The target is an HPr family phosphocarrier protein from Bacillaceae.

Target sequence: MVKQTILLQGDYHHLKRISEIVREASKFQSEMTLYTSVFNKTINLKSILRLLSLPLQKGAEVTVVAMGTDEQEAITAVVNKL

Starting antibody Fv, numbered sequentially along each chain: VH: QVQLQESGPGLVKPSETLSLTCTVSGFTGGPALYHWVRQAPGKGLEWLGVIDTDGYTAYNTPFTSRLTISVDTSKNQFSLKLSSVTAADTAVYYCARLNLLLRLHWGQGTLVTVSS VL: EIVLTQSPDFQSVTPKEKVTITCRASQSVDDELHWYQQKPDQSPKLLIKHATELESGIPSRFSGSGSGTDFTLTINSLEAEDAATYYCQQHYGSKATFGQGTKLEIK

All structures and binding outcomes here are computer predictions, not measurements.

## Mutant 1

Problem: Assess whether heavy-chain Y56W + light-chain D30T + light-chain H91F is likely to gain or lose affinity.

Solution: It is likely to lose affinity, so the starting design remains the current lead. Heavy-chain W56 lies against target L49 and R50, light-chain T30 hydrogen-bonds to target H14, and light-chain F91 meets target L15, all as their predecessors do. Nearby, target L49 trades heavy-chain L33 for A58, and light-chain E32 gains packing. These contacts do not explain the loss.

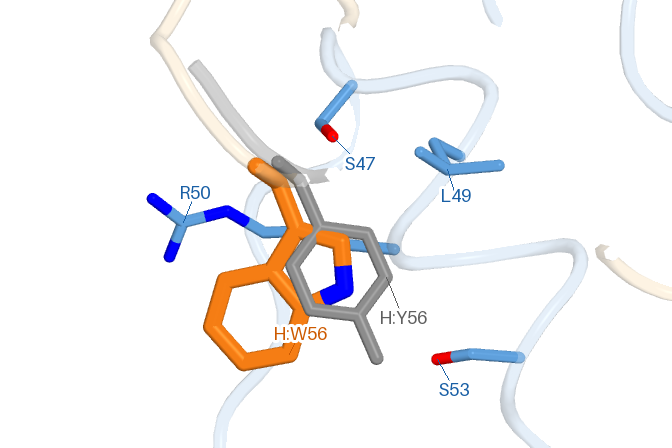
Heavy-chain Y56W beside target L49 and R50, with the old side chain gray, the new one orange and target residues blue. Each close-up shows one of several predicted models, with close polar atoms joined by dashes; the text goes by what most predictions agree on, which may be fewer bonds.

## Mutant 2

Problem: Rate heavy-chain L100W + L102K: helps, hurts, or neutral?

Solution: It hurts predicted binding badly and is dropped. Heavy-chain L100 rests on target V22, R23 and I48, and its backbone hydrogen-bonds to R23. Tryptophan keeps only the R23 packing, while neighbouring L101 loses its own. Heavy-chain K102 still touches target L15 and K16, but brings a positive charge beside a lysine. Excess bulk and charge repulsion may both contribute.

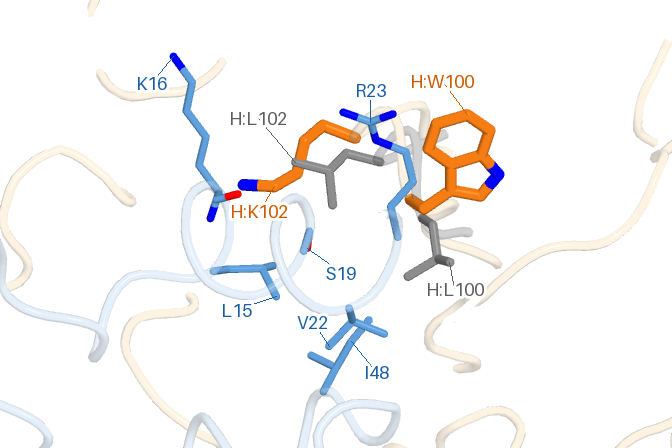
Heavy-chain L100W + L102K with target L15, K16, V22, R23 and I48.

## Mutant 3

Problem: Does heavy-chain I51M + heavy-chain Y56V + light-chain S94L make the antibody stick better?

Solution: No, predicted binding stays roughly level, and the current lead stands. Heavy-chain V56 retains tyrosine's contacts with target L49 and R50, suggesting that the ring is dispensable. Heavy-chain residue 51 only grazes target L49 either way. Light-chain L94 reaches target L52 and S53, where serine makes little contact, without a net benefit.

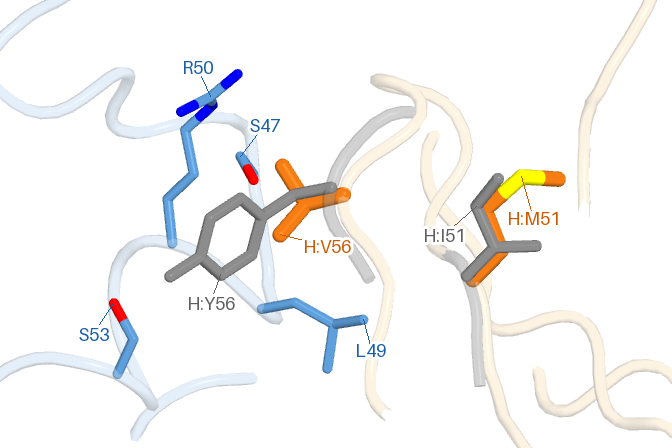
Heavy-chain Y56V + I51M with target S47, L49 and R50.

## Mutant 4

Problem: Is heavy-chain L33V + heavy-chain Y56N + light-chain D30Y likely to gain or lose affinity?

Solution: Likely neither; predicted affinity holds, and the mutations are not kept. The shorter heavy-chain V33 keeps target I48 but loses L49. Heavy-chain N56 also gives up target L49, while retaining R50 and adding a hydrogen bond to S47. Light-chain Y30 touches target H14 without aspartate's hydrogen bond. Extra packing around target H14 and L15 may help offset the losses.

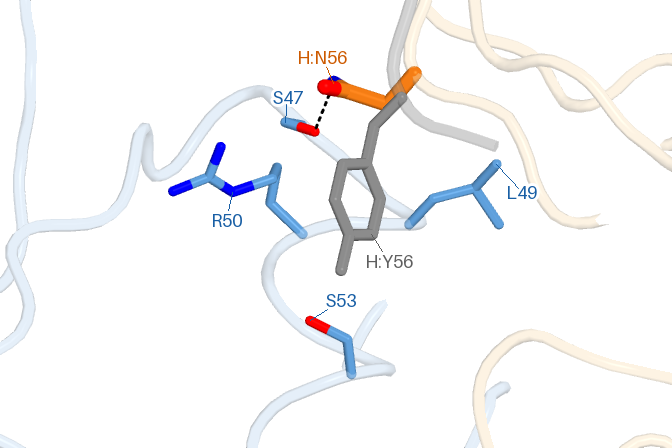
Heavy-chain Y56N with target S47, L49 and R50.

## Mutant 5

Problem: Rate heavy-chain L102M + light-chain D30H: helps, hurts, or neutral?

Solution: It hurts predicted binding, so the current lead stays. Heavy-chain L102 spans target L15 and K16, whereas methionine meets only L15. Light-chain H30 preserves the hydrogen bond to target H14, but light-chain D31 loses its salt bridge to target K16. Reduced contact with that lysine is a possible cause.

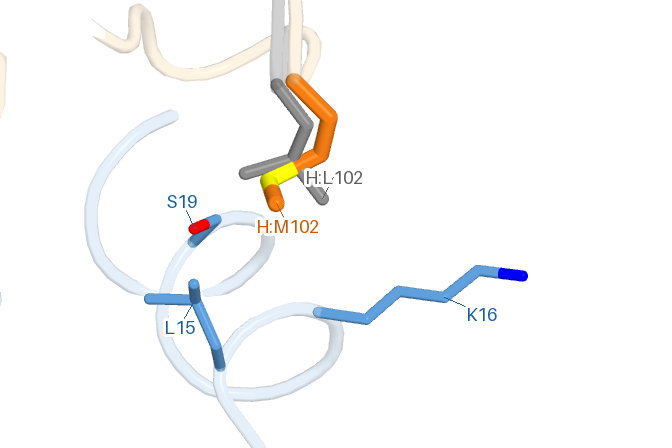
Heavy-chain L102M with target L15, K16 and S19.

## Mutant 6

Problem: Does heavy-chain D52F + L100I tighten binding?

Solution: No, predicted binding is far worse, and the mutant is discarded. In the current lead, heavy-chain D52 hydrogen-bonds to target S47 and the L49 backbone, while heavy-chain L100 covers target V22, R23 and I48. The mutant cannot be placed reliably, so its contacts are unknown. Phenylalanine cannot supply aspartate's hydrogen bonds, a plausible explanation, though L100I may share the blame.

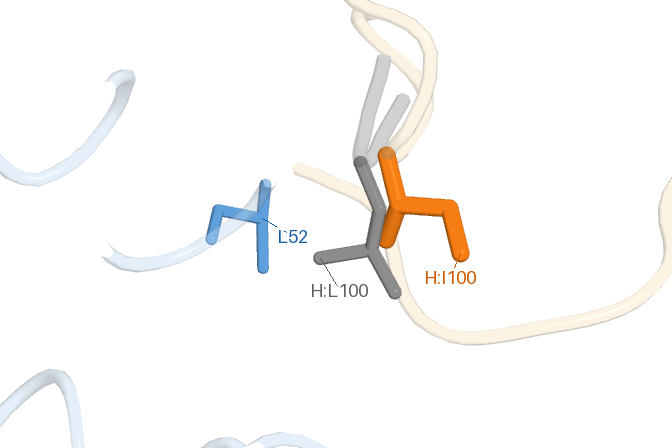
Heavy-chain L100I near target L52, with the old binder overlaid on the new pose.

## Mutant 7

Problem: Assess whether heavy-chain L100D + light-chain G93V is likely to gain or lose affinity.

Solution: Affinity is expected to hold, leaving the current lead in place. Heavy-chain D100 keeps the packing against target R23 but loses V22, I48 and the backbone hydrogen bond. A negative charge near arginine might compensate, although no salt bridge appears. Light-chain V93, like glycine, only brushes the target.

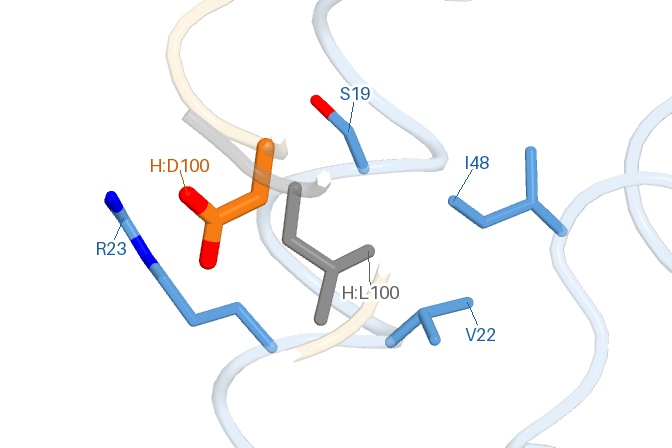
Heavy-chain L100D with target V22, R23 and I48.

## Mutant 8

Problem: Rate light-chain H91W + Y92D: helps, hurts, or neutral?

Solution: It helps predicted binding and becomes the current lead. Light-chain W91 sits on target L15 as histidine does, and its larger ring may cover that leucine better. Light-chain D92 gives up tyrosine's contacts with target H13 and H14. Light-chain E32 exchanges a hydrogen bond to the target K16 backbone for a salt bridge with that lysine, and heavy-chain D52 loses its bond to the target L49 backbone. Neither mutation can be credited alone.

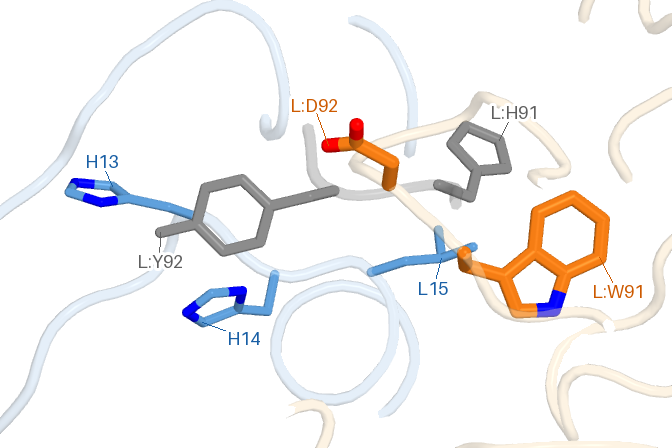
Light-chain H91W + Y92D with target H13, H14 and L15.

## Mutant 9

Problem: Does heavy-chain V50F + D52N + Y56V improve the hold on the target?

Solution: No, modelled binding falls sharply, and the current lead stands. All three original residues touch target L49, with heavy-chain D52 hydrogen-bonding to target S47 and heavy-chain Y56 to target R50. No dependable pose emerges for the mutant. Since Y56V is tolerated in mutant 3, suspicion falls on crowding by phenylalanine or the loss of aspartate's charge.

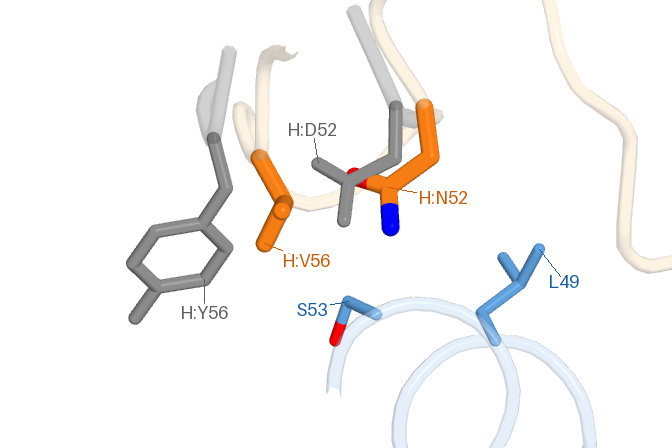
Heavy-chain Y56V + D52N near target L49 and S53, with the old binder overlaid on the new pose.

## Mutant 10

Problem: Is heavy-chain I51L + L100I + L102V likely to gain or lose affinity?

Solution: It is predicted to lose a great deal and is set aside. Heavy-chain I100 holds target R23 but loses V22 and I48. Heavy-chain V102 keeps target L15 but loses K16 and S19, and residue 51 of the same chain loses its faint target contact. The pose shifts, and light-chain E32 lets go of target K16. Side chains that branch close to the backbone may fit this loop poorly in combination.

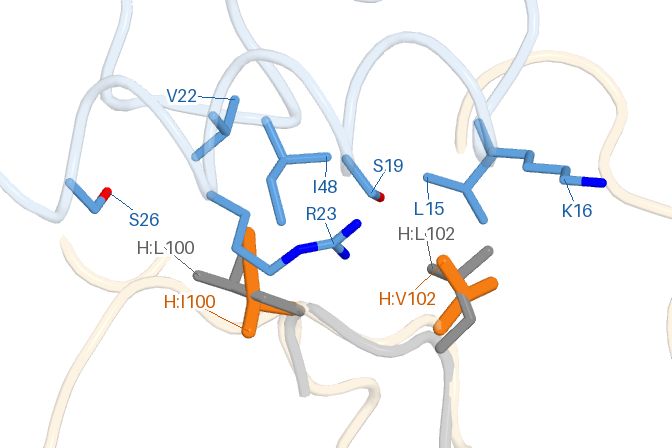
Heavy-chain L100I + L102V with target L15, K16, V22, R23 and I48.

## Mutant 11

Problem: Rate heavy-chain L100W + light-chain G93F: helps, hurts, or neutral?

Solution: It hurts predicted binding severely and is not kept. Heavy-chain W100 again retains only packing against target R23. Heavy-chain L101 loses target R23, though P31 of the same chain picks it up, and some packing on target S19 and K16 disappears. Light-chain residue 93 stays peripheral. Together with mutant 2, this suggests that tryptophan is too bulky here.

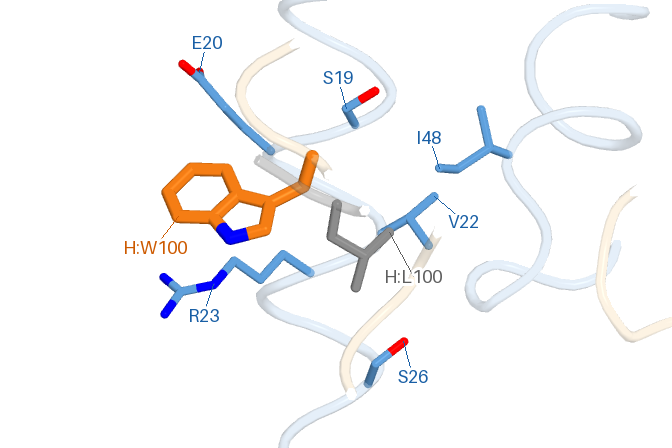
Heavy-chain L100W with target S19, V22, R23 and I48.

## Mutant 12

Problem: Does heavy-chain D54Q + heavy-chain L100T + light-chain G93N make the antibody stick better?

Solution: Yes, predicted binding improves, and all three mutations join the current lead. Where heavy-chain D54 hardly reaches the target, the longer glutamine hydrogen-bonds to target N44 and rests against K46 and S47. Heavy-chain D52 gains bonds to the backbone of target I48 and L49. Heavy-chain T100 swaps target V22 and I48 for S19 while keeping both interactions with R23. Light-chain N93 remains marginal, and light-chain E32 loses its salt bridge. The richer hydrogen bonding plausibly outweighs the losses.

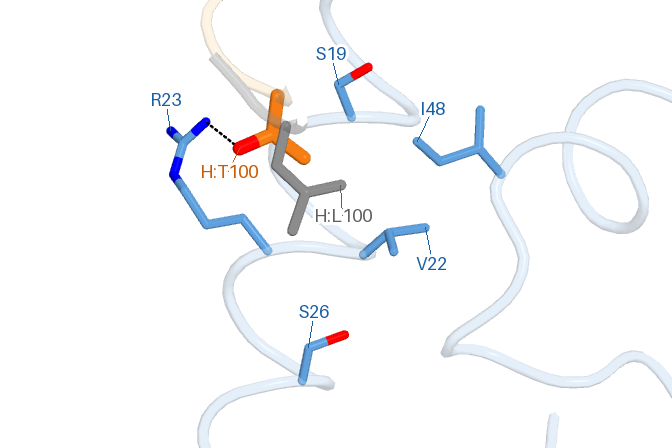
Heavy-chain L100T with target S19, V22, R23 and I48.

## Mutant 13

Problem: Assess whether heavy-chain P31L + T57L is likely to gain or lose affinity.

Solution: A large loss is predicted, so the current lead stays. Heavy-chain L31 touches target V22 and S26 just as proline does, and heavy-chain residue 57 still only skims target L49. However, heavy-chain Q54 loses target K46, and heavy-chain T100 loses target S19. These modest changes hardly explain the drop; proline's rigidity may help shape its loop.

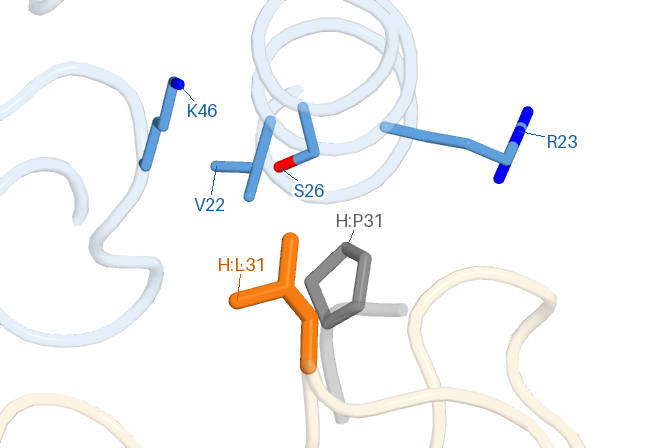
Heavy-chain P31L with target V22, R23 and S26.

## Mutant 14

Problem: Rate heavy-chain Q54S + L98I: helps, hurts, or neutral?

Solution: It hurts computed binding and is dropped. Heavy-chain S54 loses glutamine's hydrogen bond to target N44 and nearly all contact with K46 and S47. Heavy-chain residue 98 scarcely meets target L15 in either form. Serine's short reach is therefore the likelier cause.

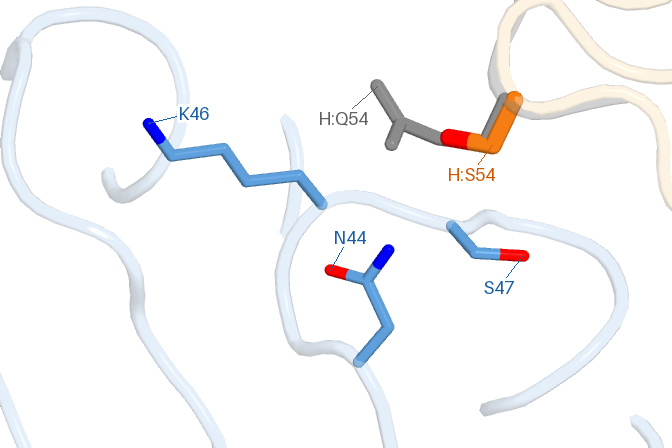
Heavy-chain Q54S with target N44, K46 and S47.

## Mutant 15

Problem: Does light-chain S94G + A96L strengthen binding?

Solution: Yes, it improves predicted binding and becomes the current lead. Before and after, light-chain residue 94 only grazes target L49 and L52, and light-chain residue 96 has no lasting target contact. The difference appears at light-chain D92, which now packs against and hydrogen-bonds to target H14, and forms a backbone-to-backbone hydrogen bond with target L15. The pair probably acts indirectly by reshaping the loop.

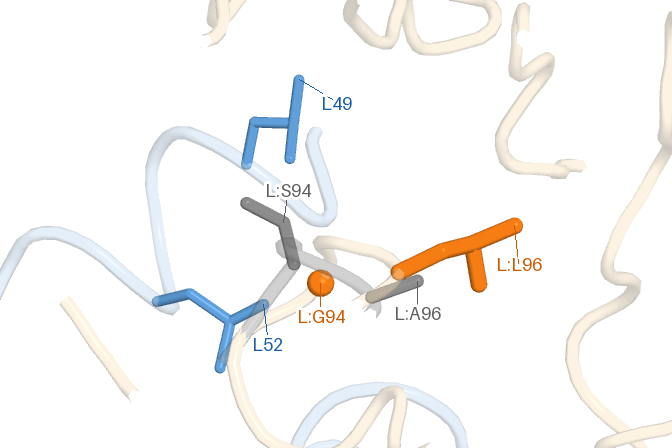
Light-chain S94G + A96L with target L49 and L52.

## The overall best design

Mutant 15 is the best design, with a confidently modelled interface and far better predicted binding than the start. It carries heavy-chain D54Q + L100T and light-chain H91W + Y92D + G93N + S94G + A96L.

Final sequence: VH: QVQLQESGPGLVKPSETLSLTCTVSGFTGGPALYHWVRQAPGKGLEWLGVIDTQGYTAYNTPFTSRLTISVDTSKNQFSLKLSSVTAADTAVYYCARLNTLLRLHWGQGTLVTVSS VL: EIVLTQSPDFQSVTPKEKVTITCRASQSVDDELHWYQQKPDQSPKLLIKHATELESGIPSRFSGSGSGTDFTLTINSLEAEDAATYYCQQWDNGKLTFGQGTKLEIK

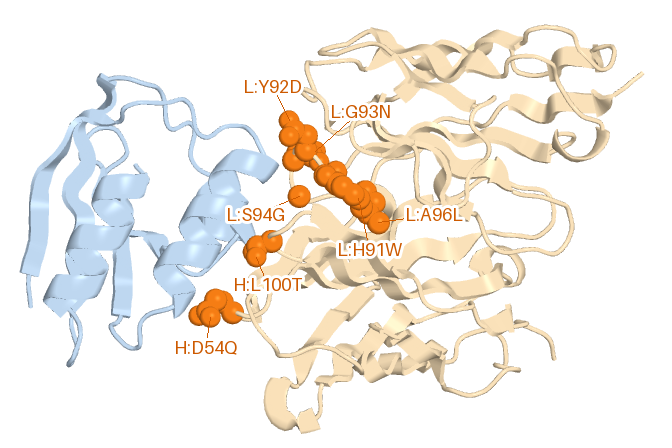
The whole final complex, with the target pale blue, the binder pale orange and side chains that differ from the start as orange spheres.

## What this target wants

Every mutant combines mutations, so preferences at single positions are inferences. The predictions favor nonpolar cover for target L15, I48 and L49, supplied by heavy-chain L33, V50 and L102 and light-chain W91, along with heavy-chain P31 against target V22 and S26.

Around that packing, they favor well-placed hydrogen bonds: heavy-chain D52 to target S47 and the I48 and L49 backbone, a long polar heavy-chain Q54 to target N44, and light-chain D92 to target H14 and L15. Beside target R23, heavy-chain position 100 accommodates threonine, leucine or aspartate, while heavy-chain position 56 appears not to need an aromatic ring.

The predictions argue against tryptophan or isoleucine at heavy-chain 100, shortening heavy-chain Q54, and replacing heavy-chain P31, D52 or L102.